Student: This site mixes exposed hydrophobic side chains with arginines, a lysine and glutamates, many on loops. How can a binder cover the greasy parts while accommodating the charges? The target is an ATP-binding domain-containing protein from Streptomyces, possibly just one domain of it.

Target sequence: GRRFELTVNYRNPAEIAELAAKVLALAMPGSQSPSAVRSTGVEPRFAVVEDSLAETVRAEAARLLGLVDGTVGVVVAMNRREEARRWLEGLGDRVVALGSLEAKGLEYDATVVVSPAEIADESPAGLRVLYVALTRATQQLTVVSCERDEPDASGVPDLLRD

Starting 77-residue minibinder: QNYTKEELIAMAFDVAYDIGIFGIESLDEADRKIMKAFYNAFSKEESIEIIRERGKNPKYSDEDTEIYIEIFEVLRQ

Predicted complex (target, then binder):
């Protein structure tokens, strides 16, 4: 079939693009990921839920609100949209909860992507949806892992490891 | 929905980027609405001009500019 091979990622800094490329390799084996044209010097952050998903996501969103001037998107599996809205109550107008399918066509200064495994498992196209979710942030990305994500000692979920 | 021309251009390139990664089979209903709005606002000739003008900025690769022209033509169908 027809295959396009773009070479440059104009949206994301290298730190985010390199992480998202790992998901692209799973979604499209044998493809080459586009290369970023810039770097921020800020690596993606990996947080692991210990007690409360709600408290973890809220804390990570609040952290990003203190680090960027613009908007923060919190991307969750579609069935968690209402929960996520409640988690973010009181954090002000710069933060928004989004379902995984609602993130397409939008960009944010920073994002929290909640449970890559939940997003990837939603549908046969879930790895593509996850790639889209990971590539909405122009400056900073936090990934929150639940147990289902099988994070390693550094907090990196299984889907995002080499 | 009434988007500015600048907004439509940005949205159309975002659709084209995803198609450039995942192929035409990844096109969904939201993408189709965006491209319909884009092609209601811009002719085929105007869309090619937009893509080539963007590609004159040296931060964009010439190879990708040609690929975008191909993608936008496929999306016009």
């Amino acid at each position: 079939g027809r295959r396009f091979e773009l070479t440059v990622n104009y949206r994301n800094p290298a730190e985010i693009a390199e992480l998202a490329a790992k998901v692209l390799a799973l979604a499209m084996p044998g493809s080459q990921s586009p290369s970023a044209v810039r770097s921020t010097g800020v690596e993606p952050r990996f947080a692991v839920v210990e007690d409360s998903l709600a408290e973890t996501v809220r804390a990570e969103a609040a952290r990003l609100l203190g680090l960027v001037d613009g908007t923060v998107g919190v991307v969750v599996a579609m069935n968690r949209r209402e929960e996520a809205r409640r988690w973010l109550e009181g954090l002000g107008d710069r933060v928004v909860a989004l379902g995984s399918l609602e993130a397409k066509g939008l960009e944010y200064d920073a994002t929290v992507v909640v449970s890559p495994a939940e997003i990837a498992d939603e549908s046969p196209a879930g790895l593509r949806v996850l790639y889209v979710a990971l590539t909405r942030a122009t400056q900073q990305l936090t990934v929150v892992s639940c147990e289902r994500d099988e994070p390693d000692a550094s907090g990196v979920p299984d889907l995002l490891r080499d | 929905q009434n988007y500015t021309k600048e907004e439509l251009i940005a949205m159309a390139f975002d659709v084209a980027y995803d198609i450039g990664i995942f192929g035409i089979e990844s096109l969904d209903e939201a993408d189709r609405k965006i491209m319909k709005a884009f092609y209601n606002a811009f002719s085929k000739e105007e869309s090619i001009e937009i893509i080539r003008e963007r590609g004159k900025n040296p931060k964009y690769s010439d190879e990708d500019t040609e690929i975008y022209i191909e993608i936008f033509e496929v999306l016009r169908q």

Tutor: Every structure and binding change here is a computed prediction, not an observation. The binder's first helix lies against target L24, P34 and Y131 and reaches R11 and R136, while its fourth helix covers target F4 and L6. Each variant is made from, and compared with, the reference, meaning the best design so far.

Student: What does I67->T do in helix 4?

Tutor: Predicted affinity holds steady, so isoleucine stays. Threonine rests on target F4 and L6 just as isoleucine does, which may be why the smaller, more polar residue is tolerated.

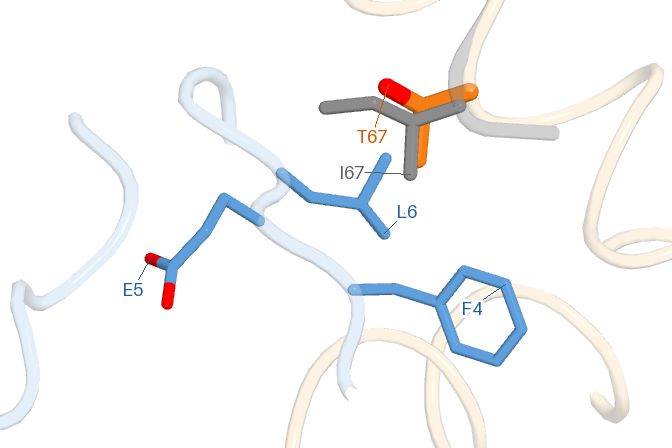
Binder I67->T is shown near target F4, E5 and L6, with the old side chain gray, the new one orange and target residues blue. Dashes in these pictures mark polar contacts in a single prediction; some don't hold up in repeat predictions, and the text doesn't count them.

Student: And F22->L, in helix 1?

Tutor: Predicted affinity rises, and this becomes the reference. Phenylalanine touches target L24, M28, R128 and Y131, whereas leucine keeps only R128 and Y131. Binder I21 now reaches Y131 too, so a smaller side chain may let the helix settle more comfortably.

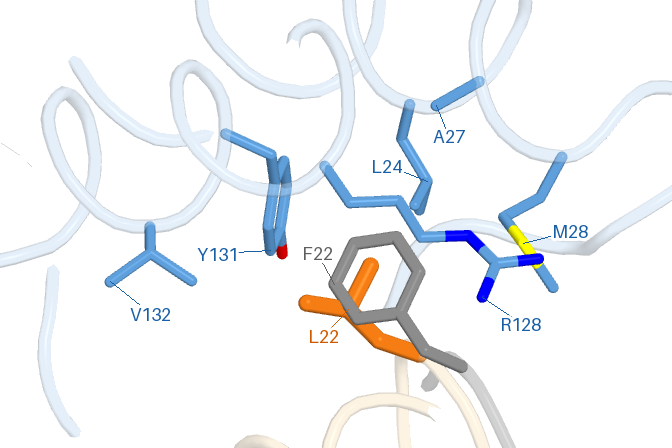
Binder F22->L is shown with target L24, M28, R128 and Y131.

Student: What about D14->E, on the same helix?

Tutor: It scores level with the reference and is not kept. Aspartate forms salt bridges with target R11 and R136. The longer glutamate retains R11 but comes near the like charge of target E107, at no evident net cost.

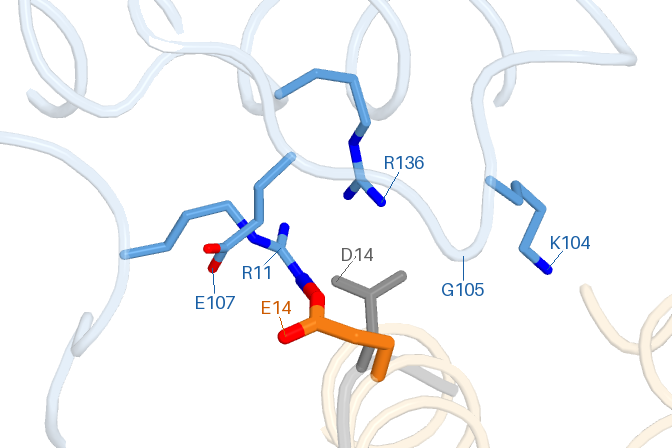
Binder D14->E appears beside target R11, E107 and R136.

Student: And D14->N?

Tutor: This variant scores above the reference and replaces it. The salt bridges give way to hydrogen bonds with target Y10 and R11. With target E107 close to the arginines, a neutral amide may suit this mixed patch better than either acid.

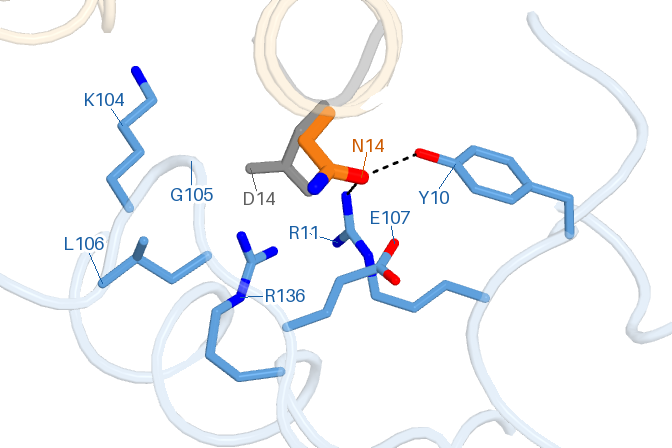
Binder D14->N is drawn with target Y10, R11, E107 and R136.

Student: How does D64->L fare in helix 4?

Tutor: Predicted affinity falls, so aspartate remains. It hydrogen-bonds to target T7 and the backbone of T7 and V8. Leucine leans on target V8 and Y10 instead, which probably cannot repay the lost polar contacts.

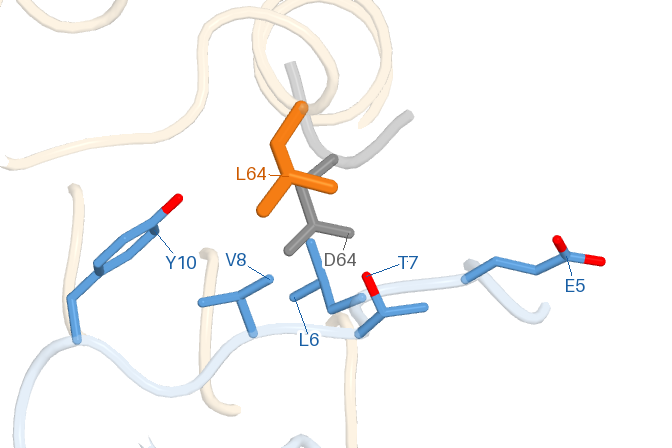
Binder D64->L is shown alongside target T7, V8 and Y10.

Student: What happens with L22->Y?

Tutor: It scores far below the reference. Leucine sits against target R128 and Y131, but the tyrosine variant cannot be placed reliably, so contacts offer no explanation. Since leucine also outscores phenylalanine, an aromatic ring may fit poorly here.

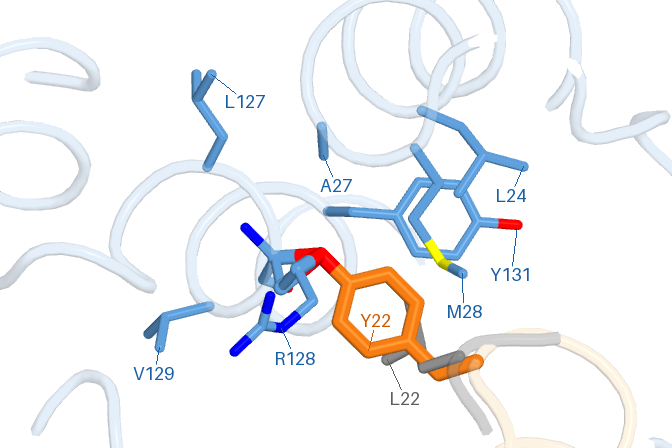
Binder L22->Y appears with target L24, M28, R128 and Y131.

Student: Suppose I24->V, Y68->F and I71->F come together?

Tutor: Predicted affinity falls sharply, and none is kept. Binder loop residue 24 trades contact with target G1 for a graze of R2. In helix 4, residues 68 and 71 still meet target L6 and F4, respectively. Binder Y17 loses target Y10 and P34, but no single substitution can be blamed.

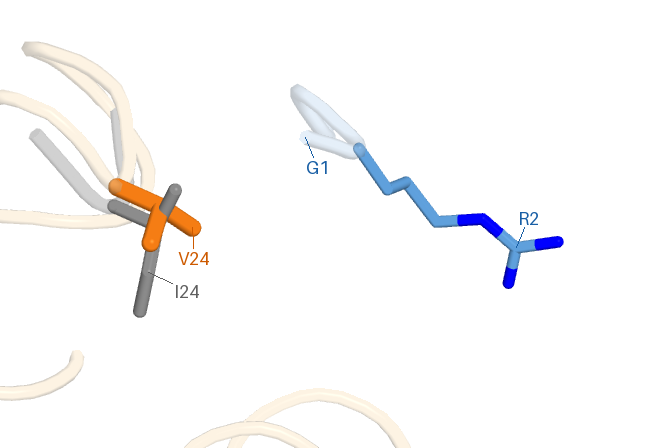
Binder I24->V is shown near target G1 and R2.

Student: What does N14->W do?

Tutor: The variant scores far below the reference. Tryptophan spreads over target R11, G105, E107, T135 and R136 and hydrogen-bonds to E107. However, asparagine's hydrogen bonds disappear, as does the salt bridge from binder D18 to target R11. The large ring plausibly disrupts this polar network.

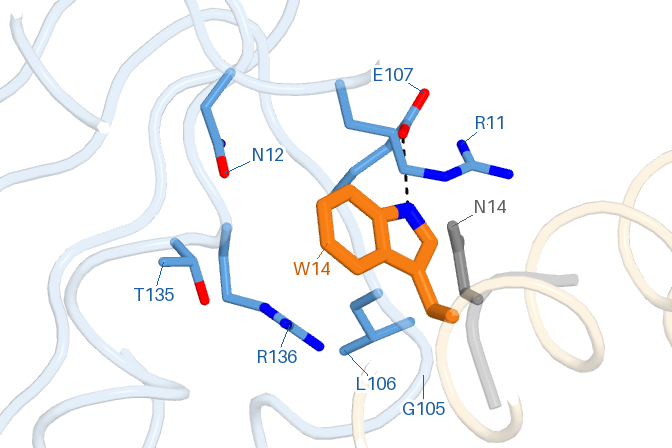
Binder N14->W is drawn among target R11, G105, E107, T135 and R136.

Student: And E70->L, in helix 4?

Tutor: Predicted affinity is essentially unchanged, and glutamate stays. Leucine gives up the salt bridge to target R2 and only skims F4, where glutamate rests. A new bridge between binder E25 and target R128 may compensate.

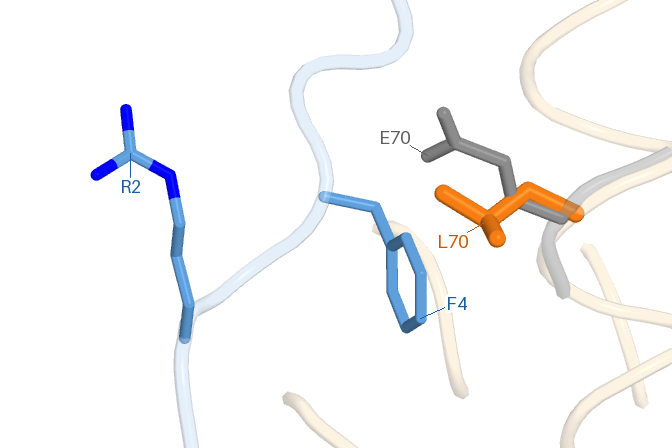
Binder E70->L appears beside target R2 and F4.

Student: What about A16->R, in helix 1?

Tutor: There is a large fall in predicted affinity. Alanine only brushes target L6, and the arginine variant has no dependable bound arrangement to interpret. There may simply be no room for a long, charged side chain.

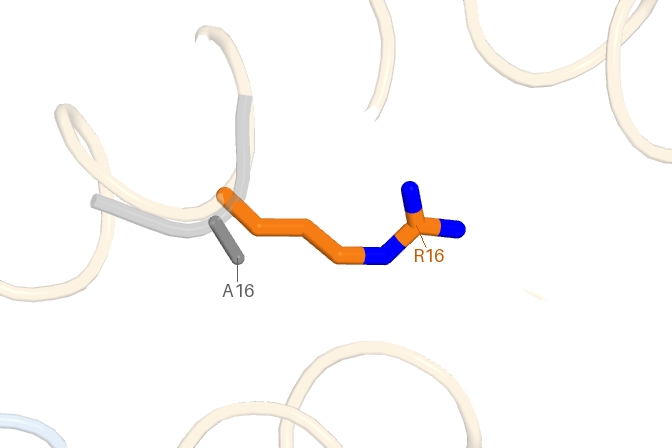
Binder A16->R is shown with no target residue close enough to draw.

Student: How do N14->D, L22->F and K36->E fare together?

Tutor: They score far below the reference. Aspartate pairs with target R11 but lies near the negative E107, and phenylalanine regains target L24 and M28. Binder residue 36, in helix 2, has no lasting target contact either way. Undoing two earlier gains probably matters, though the charge reversal may contribute.

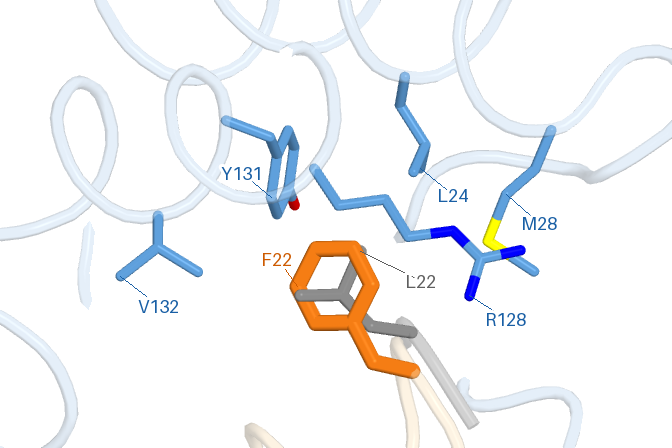
Binder L22->F is drawn with target L24, M28, R128 and Y131.

Student: And I21->F, Y68->R and V74->T?

Tutor: Predicted affinity falls steeply, so the reference stands. In helix 1, binder F21 keeps target L6, P34 and Y131 but loses L24. In helix 4, R68 hardly reaches target L6, which tyrosine covers, while T74 makes fuller contact with target F4. Charge beside a hydrophobic residue could be costly, but these effects cannot be separated.

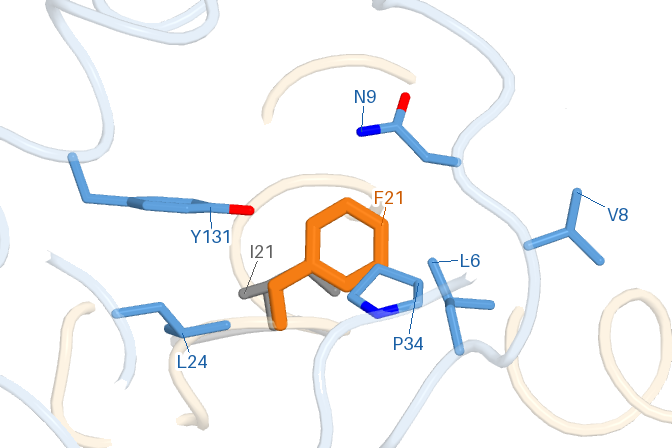
Binder I21->F appears with target L6, L24, P34 and Y131.

Student: What does Y68->L do alone?

Tutor: It raises predicted affinity and is carried forward. Both side chains touch target L6, so leucine may just fit that aliphatic surface better. Hydrogen bonds also rearrange: binder Y17 switches from target N9 to the V8 backbone, and target Y10 bonds to binder D64 and the S61 backbone instead of N14.

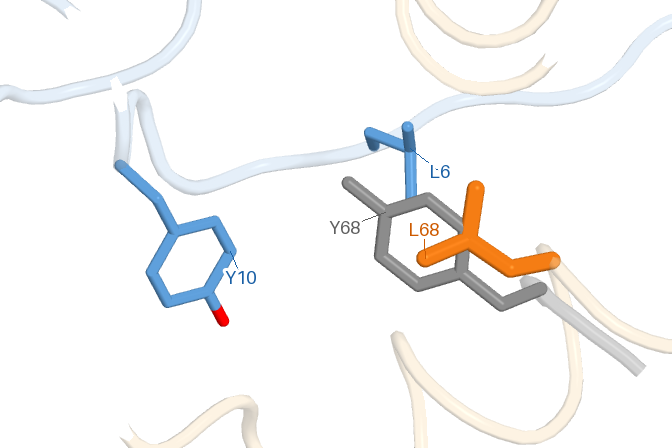
Binder Y68->L is shown beside target L6 and Y10.

Student: What about I21->V, I24->E and I71->W?

Tutor: The combination scores above the reference and takes its place. Binder V21 lets go of target L6 and L24, keeps P34 and Y131, and hydrogen-bonds through its backbone to R2. Binder E24 forms a salt bridge with target R3, where isoleucine only grazes G1 and R2. Binder W71 still covers target F4 and adds a hydrogen bond to its backbone. This variant alone cannot apportion the credit.

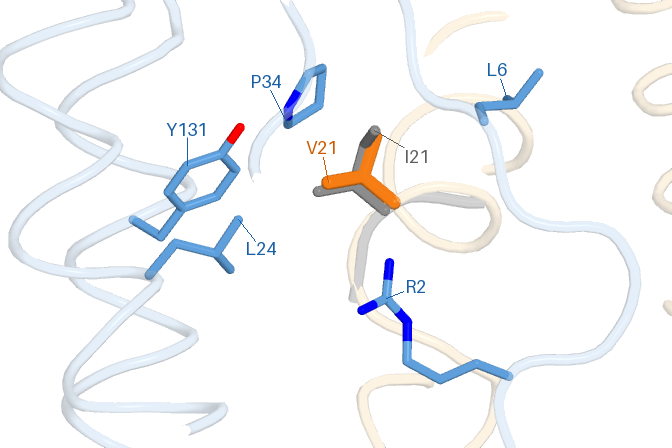
Binder I21->V is drawn with target R2, L6, L24, P34 and Y131.

Student: What if W71->I is then made by itself?

Tutor: Predicted affinity falls, so tryptophan contributes in this setting and stays. Isoleucine touches target F4 but lacks the ring NH to bond with its backbone. The bridge from binder E24 to target R3 also goes, along with the backbone bond between binder G20 and target L6, suggesting that tryptophan helps position this target segment.

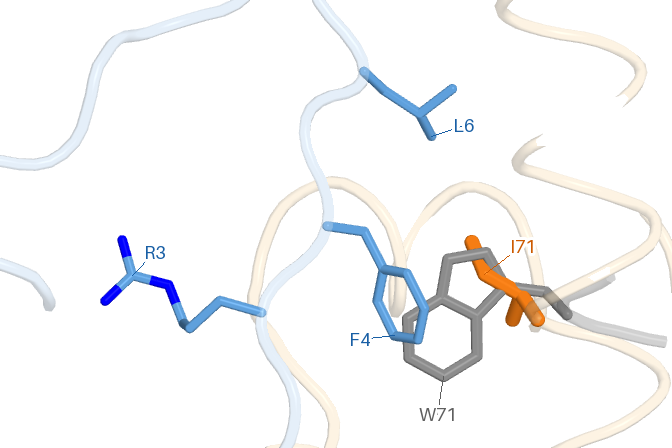
Binder W71->I appears near target R3, F4 and L6.

Student: And D31->E, R54->E and D64->F?

Tutor: This set scores far below the reference. In helix 2, residue 31 still touches target K104 but loses its salt bridge. In helix 3, residue 54 loses a faint contact with target E107. Binder F64 lies on target Y10 without aspartate's hydrogen bond or L6 contact. Lost polar pairing is a plausible cause, though no substitution is isolated.

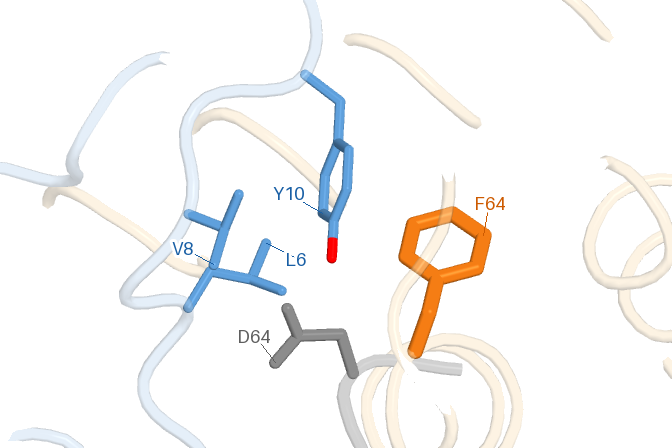
Binder D64->F is shown with target L6, V8 and Y10.

Student: How does Y60->L fare, in the loop before helix 4?

Tutor: Predicted affinity falls, and tyrosine is retained. Leucine keeps contact with target Y10 and adds V8, so its own contacts do not explain the result. The cause may lie elsewhere, since binder G20, E24 and S61 lose their polar links to target L6, R3 and Y10, respectively.

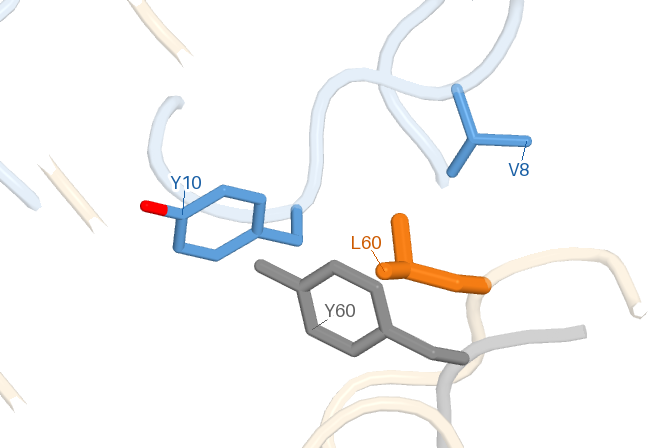
Binder Y60->L appears beside target V8 and Y10.

Student: Which design comes out best overall?

Tutor: The one carrying D14->N, I21->V, F22->L, I24->E, Y68->L and I71->W. It scores far above the start, and its interface is predicted with confidence.

Final sequence: QNYTKEELIAMAFNVAYDIGVLGEESLDEADRKIMKAFYNAFSKEESIEIIRERGKNPKYSDEDTEILIEWFEVLRQ

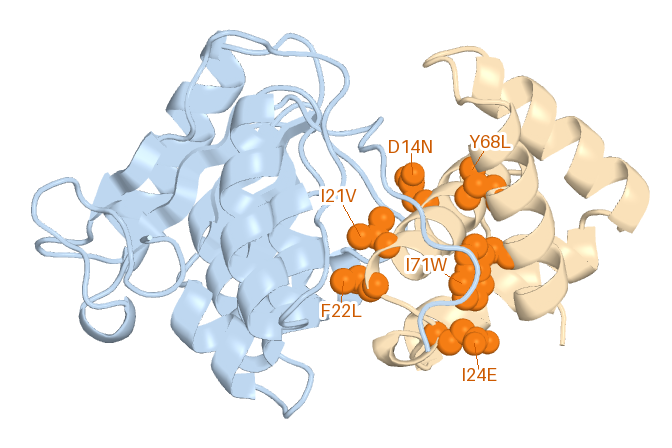
The whole final complex is shown with the target pale blue, the binder pale orange and side chains that differ from the start as orange spheres.

Student: So what does this target want from a binder?

Tutor: The predictions favor hydrophobic cover for target F4 and L6, combined with hydrogen bonds to the nearby backbone. Binder W71 supplies both, as does Y17, while L68 covers target L6 and binder G20 pairs with its backbone. Around target Y10, they prefer tyrosine at binder position 60 and aspartate at 64 to leucine at either.

On helix 1, they favor a compact, neutral amide at 14 beside target R11, and leucine at 22 against target Y131. Binder acids meet the basic residues: D18 with target R11 and R136, E24 with target R3, and D28 and D31 with target K104, although their separate contributions are untested. Binder positions 67 and 70 tolerate the substitutions tried.

The predictions argue against aromatic rings at binder 22, acids or tryptophan at 14, and arginine at 16. A side chain that touches more of this target often scores lower, so fit and preserved polar pairing appear to matter more than added bulk.